# Binder edits at the surface of a GreA/GreB domain protein

The target is transcription elongation factor GreA/GreB C-terminal domain-containing protein.

Target sequence: MDKQVLLDDVIAQLEQNVVTLTSAMEKTVDAATNEETVPEHKYDTLALEASYLAHGQAVRLEQVKSDIALLRKMVLNPFSSLDNVRLTAVVEIEDEDEVVSRFFVLPCAGGLTIEEATIKVVTPHSPLGKALIGKSIDDEVVVSIGEKLTHYAIIHLY

Starting binder: NKAIIDLMEILLGVLKQSQNPDNAEAIKILERLIKKLEKGDDIDAEEIIKALKEIKEDLDEDDYLYGLFQDLANLIIFAARIKRARKKRHHHQ

Folding the sequences together gives this model.
């Protein structure tokens, strides 16, 4: 398993999302300020609302860019069967039905999928991530989502 | 209709990029809406809002993609409101 390839895929997906959202914002602002929205009168309610929405979205885009910068500075650690789960680990867990799931522990981008959806990003803030941090192979991991408890066992670290 | 369709195609691409099988129903809903808009059906903003809310309920709120979906959905809703406002002005002119 080449964890640098995994990390590069996460970064590429985030970079594409920045491009996609920027393009969508530009199209929306253009539609609100087009000649059909009374271009010679300039400032109706719709144009003002578009400007306000674009500002809020720009703040979010800067957060995504900051996350990309964080990921680019990360040093990927090798893991052995004696290590505890921490940032940059790839963890395999098994539930009570013997279903195996794989997670890449990163400080951001939780929920993104990589390797044709066979690996999912998890952060230490999420319920699963909190339960995984500090655990080692064979430890039981109990995750509460709502009122349901799900039990996992950690079977591999990479 | 072109602006709304363009924005929905962008959202569809984002959902497909995730490769998450849990998004399959959301993808189907968006594809149906795009087809209706391409046929020239007059879909009002409330129908679009309702469909986007149903898609949002199927997504994991802890998912990074959920935040991106909300951003794109808000843009689509705003575009639909602009279309409605332009239709009223055109009708009165």
């Amino acid at each position: 398993m080449d964890k640098q390839v995994l990390l590069d895929d996460v970064i590429a997906q985030l970079e594409q999302n920045v491009v996609t959202l920027t393009s969508a914002m530009e199209k929306t602002v253009d539609a609100a300020t087009n000649e059909e929205t009374v271009p010679e009168h300039k400032y109706d309610t719709l144009a003002l609302e578009a400007s306000y929405l674009a500002h809020g979205q720009a703040v979010r885009l800067e957060q995504v860019k900051s996350d990309i910068a964080l990921l680019r500075k990360m040093v990927l650690n090798p893991f052995s069967s004696l290590d505890n789960v921490r940032l940059t680990a790839v963890v395999e867990i098994e539930d009570e039905d013997e279903v195996v799931s794989r997670f890449f522990v990163l400080p951001c981008a939780g929920g993104l999928t990589i390797e044709e959806a066979t690996i999912k990003v998890v952060t230490p803030h999420s319920p699963l991530g909190k339960a995984l941090i500090g655990k080692s192979i064979d430890d039981e991991v109990v995750v509460s989502i709502g009122e349901k408890l799900t039990h996992y066992a950690i079977i591999h670290l990479y | 209709n072109k602006a709304i369709i363009d924005l929905m195609e962008i959202l569809l691409g984002v959902l497909k990029q995730s490769q998450n099988p849990d998004n399959a129903e959301a993808i189907k809903i968006l594809e149906r809406l795009i087809k209706k808009l391409e046929k020239g059906d007059d879909i009002d903003a409330e129908e679009i809002i309702k469909a986007l809310k149903e898609i949002k309920e199927d997504l994991d709120e802890d998912d990074y993609l959920y935040g991106l979906f909300q951003d794109l959905a808000n843009l689509i809703i705003f575009a639909a409101r602009i279309k409605r406002a332009r239709k009223k002005r055109h009708h009165h002119q």

All structures and effects on binding come from computational assessment of the interface, not from experiment.

## Helix 4 and its neighbours

The first step applies L7N+R81Q to the starting binder, the initial reference, where L7 in helix 1 rests on target A24 and R81 in helix 4 pairs with target E49. With these edits in place, predicted binding is weaker. The variant cannot be placed reliably, so its contacts are unknown; losing a hydrophobic side chain, a complementary charge or both may be responsible.

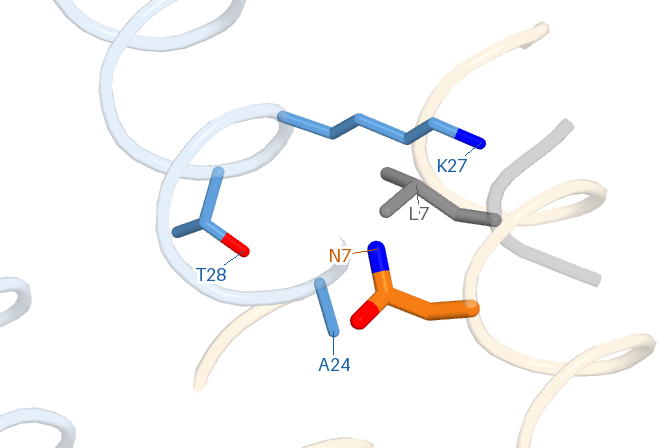
L7N near target A24, K27 and T28, with the old side chain gray, the new one orange and target residues blue. The close-ups each come from a single predicted structure, whose polar contacts are dashed; some don't hold up in repeat predictions, and the text doesn't count them.

Next comes D62E+R81K+R89Y. Binder D62 grazes target G110 and P127, R81 pairs with target E49, and R89 brushes target E36 and T37. The predicted consequence is greatly strengthened binding, and this variant becomes the reference. E62 makes no lasting contact, K81 keeps the salt bridge and also packs against E49, and Y89 lies on target P39. Aromatic rings suit proline, so the added packing may help, although no edit is isolated.

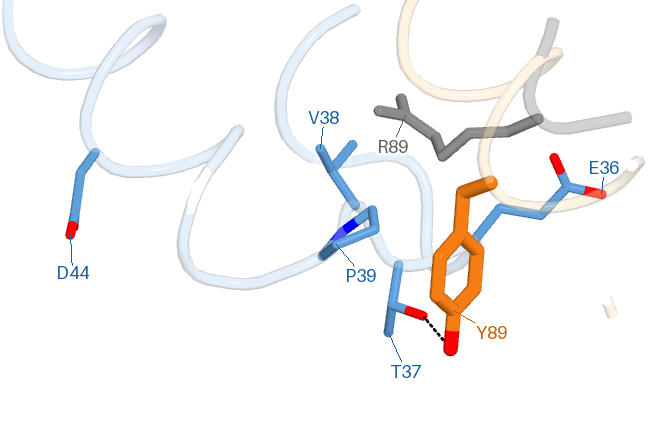
R89Y beside target E36, T37, V38 and P39.

In G67Y+L75S+R86T, binder G67 initially skims target R60, L75 sits among target A24, M25, T28, L53 and Q57, and R86 hydrogen-bonds to the target backbone at A31 and A32. After these edits, the binder is expected to hold on more loosely than the reference. Y67 meets R60, S75 hydrogen-bonds to T28 and Q57, and T86 hardly reaches target E36. These contacts probably cannot replace the leucine's packing and the arginine's bonds.

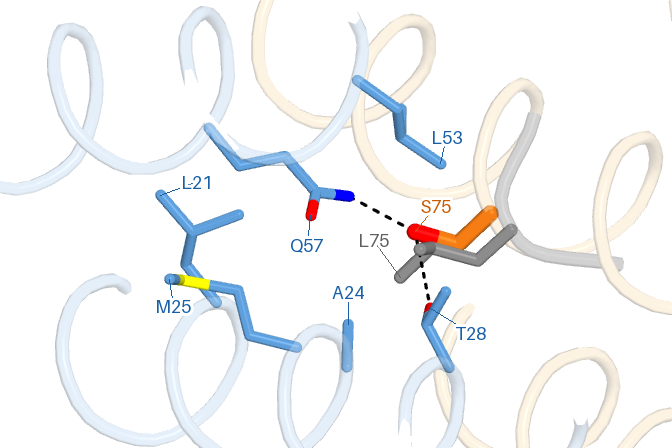
L75S among target A24, M25, T28, L53 and Q57.

L72V+K88Y replaces a leucine lying against target T20 and a lysine close to the like charge of target K42. With this pair, modelled binding is weaker than for the reference. V72 only grazes target A24, and Y88 has no stable partner. The shorter reach of valine may outweigh any relief from repulsion.

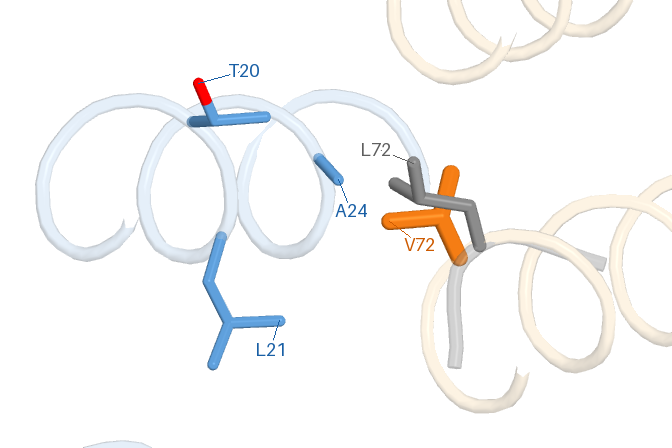
L72V near target T20, L21 and A24.

## Loop position 64 and the helical faces

A3D+Y64Q alters binder A3, marginally touching target A31, and Y64, nestled against target L14, A109, G111 and L112. The computed result is weakened binding. D3 now meets A31, while Q64 contacts target A109 and G110 but neither leucine. Glutamine likely covers this hydrophobic patch less well than a ring does.

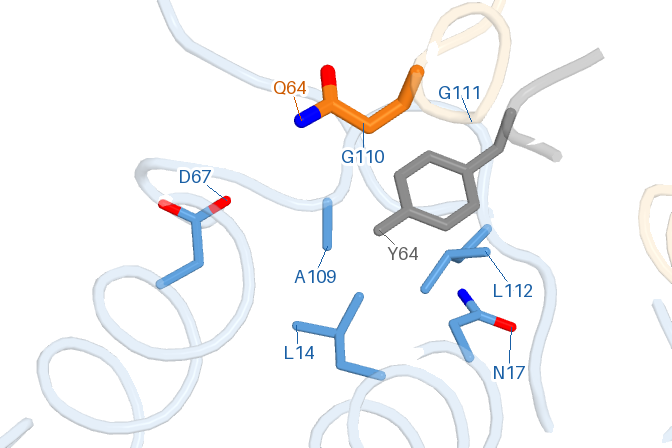
Y64Q beside target L14, A109, G110 and L112.

D6F+K81D removes the aspartate resting on target K27 and the lysine paired with target E49. Afterwards, the binder's predicted hold is looser than that of the reference. The binder shifts on the target, F6 meets target A31, and D81 has no persistent contact. Placing an acid where E49 had a positive partner plausibly contributes to the loss.

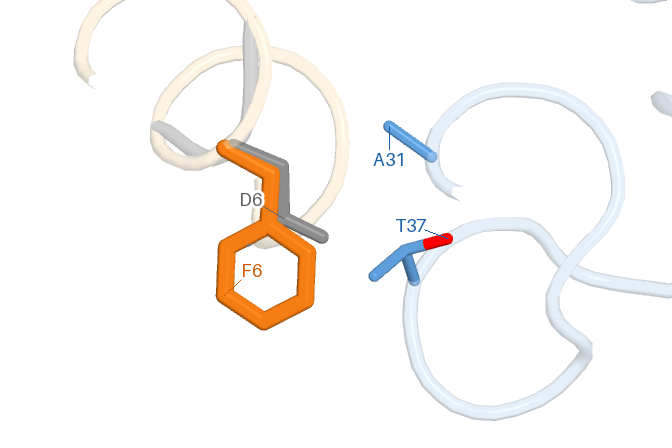
D6F with target A31 and T37, the old binder superimposed on the new pose.

The next step is Y64F+L72Q+A85Q. Binder Y64 covers the patch around target L14 and L112, L72 contacts target T20, and A85 lightly touches target V38 and L46. With these edits, predicted binding is far weaker than for the reference. No dependable arrangement emerges, so contacts cannot explain the result. The missing tyrosine hydroxyl and either new glutamine all remain possible causes.

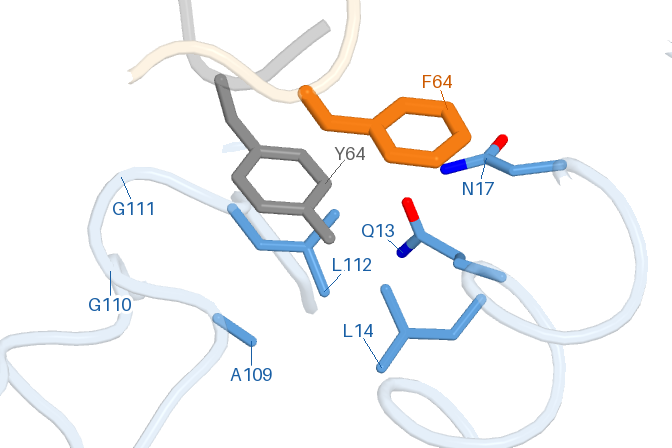
Y64F near target L14, A109 and L112, the variant superimposed on the earlier design's pose.

D71E+K81Y+R86A changes charged residues along helix 4. Binder D71 contacts target L21, has a backbone hydrogen bond with target Q57 and forms a salt bridge with target R60; K81 pairs with target E49, and R86 bonds to the target backbone. The modelled consequence is weakened binding. E71 hydrogen-bonds to Q57 and still touches R60, but without the salt bridge. Y81 finds no steady partner, and A86 meets target E35. Losing the charge pairs and the arginine's bonds is a likely cause.

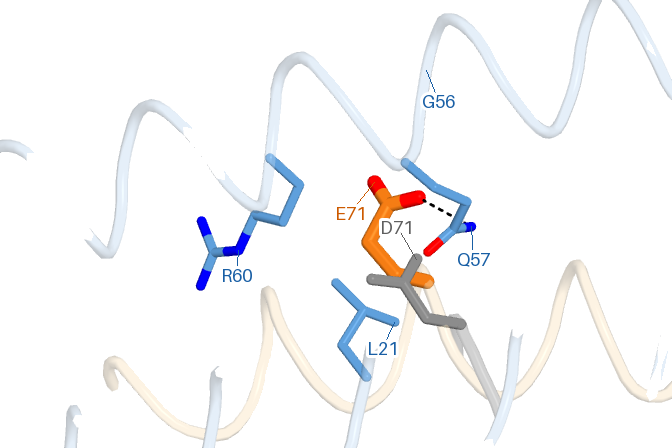
D71E beside target L21, Q57 and R60.

D71S+L75Q+F78Y replaces the aspartate paired with target R60, the leucine against target A24 and M25, and a phenylalanine surrounded by target T28, L46, E49, A50 and L53. After this step, the binder is predicted to grip less tightly than the reference. S71 loses the salt bridge, Q75 hydrogen-bonds to target A24, T28 and Q57 but leaves M25, and Y78 keeps the ring's contacts except T28. Added polarity seems a poor exchange for packing on this largely nonpolar surface.

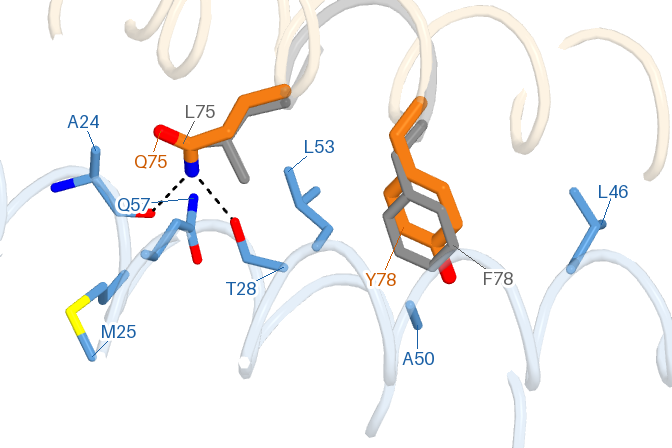
L75Q+F78Y among target A24, M25, T28, L46, L53 and Q57.

In V14I+Y64H, the original valine just reaches target T20, and the tyrosine covers the patch that includes target L14. With both edits in place, computed binding is far weaker than for the reference. Binder I14 packs against T20, while H64 contacts target A109 and L112 and hydrogen-bonds to the backbone of target G110. Like glutamine, histidine misses target L14, which may matter, though the contacts do not account for the size of the drop.

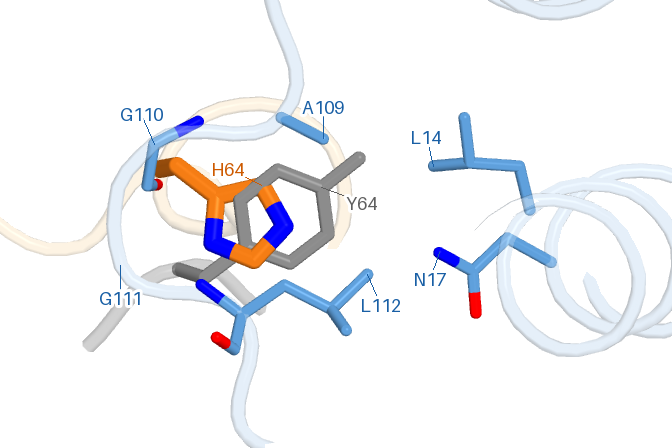
Y64H near target L14, A109, G110 and L112.

## The C-terminal part of helix 4

A79V+K88E edits an alanine with no regular target contact and the lysine near target K42. The predicted effect is strengthened binding, and both edits pass into the reference. V79 reaches target T28 and A31, and E88 forms a salt bridge with K42; binder R86 also gains contact with target E36. Filling a small gap and turning repulsion into attraction could each contribute.

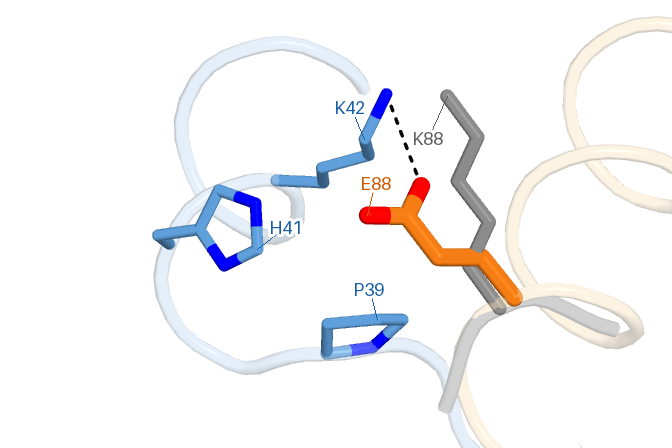
K88E beside target P39, H41 and K42.

D6E+I82L makes conservative changes to binder D6, salt-bridged to target K27, and I82, resting on target A32. The edited binder is expected to hold on about as tightly as the reference, which is retained. L82 keeps the A32 contact, while E6 only brushes K27. This suggests that either hydrophobic residue serves at position 82 and that the salt bridge adds little.

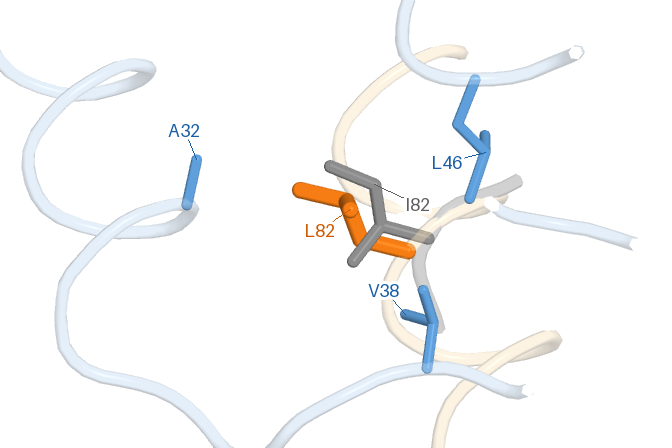
I82L near target A32, V38 and L46.

## Loop position 65

D6G+L7V+L65F affects the binder's contacts from D6 to target K27 and from L7 to target A24, along with L65, which scarcely meets target N17. With these edits, modelled binding is weaker than for the reference. G6 loses contact, V7 touches K27 instead of A24, and F65 lies against target Q13, N17 and L112. Glycine's low helix propensity and the shorter side chain at position 7 may offset the added loop packing.

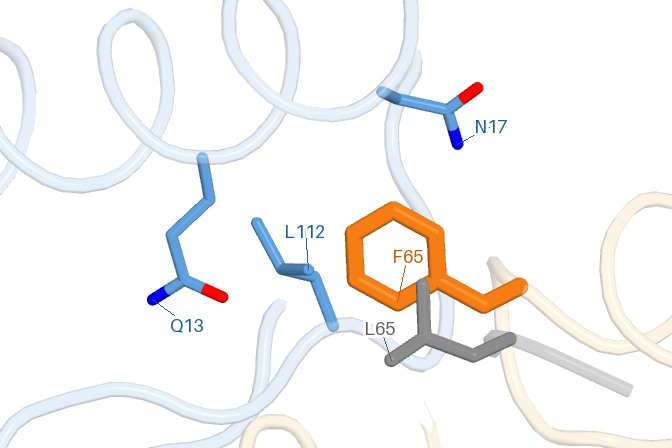
L65F beside target Q13, N17 and L112.

K36Q+L65N changes a helix 2 lysine that has no sustained target contact and the same leucine near target N17. The computed consequence is strengthened binding, making this variant the reference. Binder Q36 remains unengaged, N65 hydrogen-bonds to N17, and binder H90 gains a hydrogen bond to target E36. The pairing of asparagine amides is the most direct explanation, although an indirect effect of K36Q cannot be excluded.

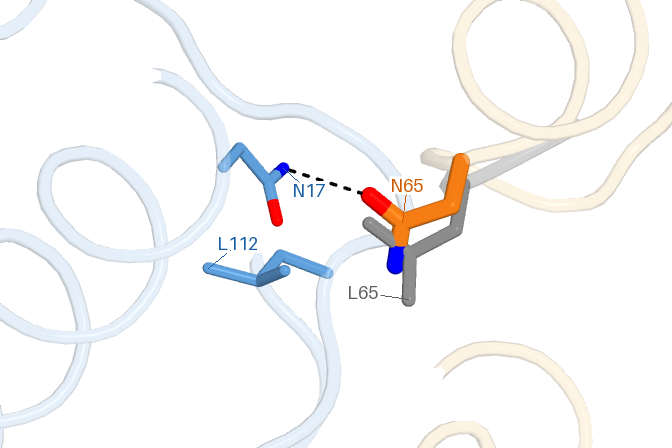
L65N beside target N17 and L112.

## Helix 1 and the face of helix 4

A3V+D6E enlarges binder residues that, in the current reference, only skim target A31 and K27, respectively. After these edits, the predicted hold is about as tight as before, and the reference is unchanged. V3 packs against both target residues and E6 forms a salt bridge with K27, while binder I10 loses target A24. Extra contacts at this edge appear to bring little net benefit.

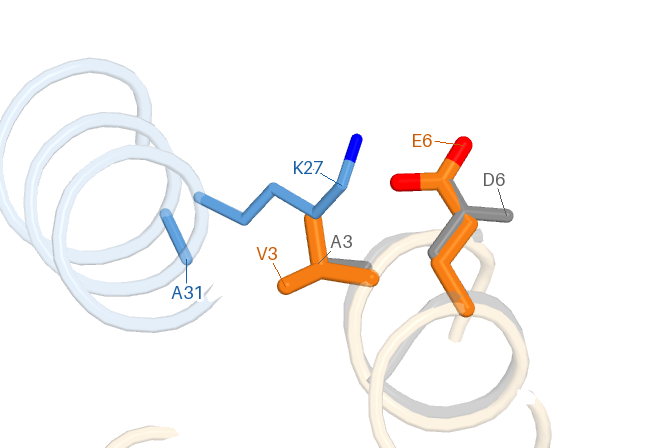
A3V+D6E near target K27 and A31.

F78I+E88L replaces the ring seated among target T28, L46, E49, A50 and L53, and a glutamate now only glancing off target K42. With this pair in place, predicted binding is far weaker than for the reference. I78 loses T28 and L46, and L88 makes no consistent contact. Isoleucine probably cannot span the pocket as phenylalanine does, though the lost charge may also count.

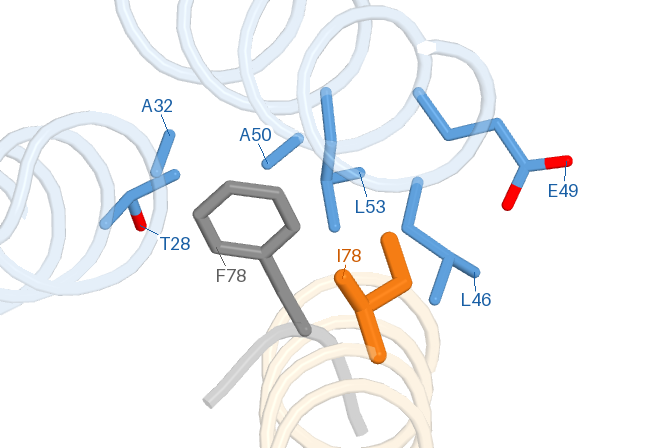
F78I among target T28, L46, E49, A50 and L53.

## The whole interface

The best design is the K36Q+L65N variant, which also carries D62E+R81K+R89Y and A79V+K88E. It is predicted to bind far more strongly than the starting binder, with a confidently modelled interface.

Final binder: NKAIIDLMEILLGVLKQSQNPDNAEAIKILERLIKQLEKGDDIDAEEIIKALKEIKEDLDEEDYNYGLFQDLANLIIFVAKIKRARKEYHHHQ

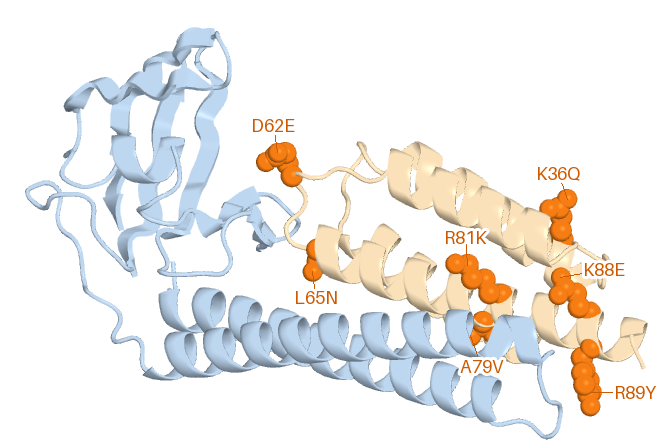
The final complex, with the target pale blue, the binder pale orange and side chains that differ from the start as orange spheres.

Because every step combines edits, preferences at single positions are inferences. The predictions favor a hydrophobic face on binder helix 4, with leucine at 75 and phenylalanine at 78 covering the target surface around M25, T28, L46 and L53. Leucine at 72, valine at 79 and isoleucine or leucine at 82 support it. In the binder loop, they favor tyrosine at 64 against target L14 and L112, and asparagine at 65 opposite target N17.

Around this core, the favored binder has aspartate at 71 for target R60, a positive residue at 81 for target E49, arginine at 86 for the target backbone and tyrosine at 89 for target P39. Glutamate at 88 avoids a like charge near target K42, even though its salt bridge does not persist. Binder positions 3 and 6 tolerate modest changes. The predictions argue against replacing binder Y64, shrinking L7, L72, L75 or F78 or making them polar, and breaking the charge pairs with target E49 and R60.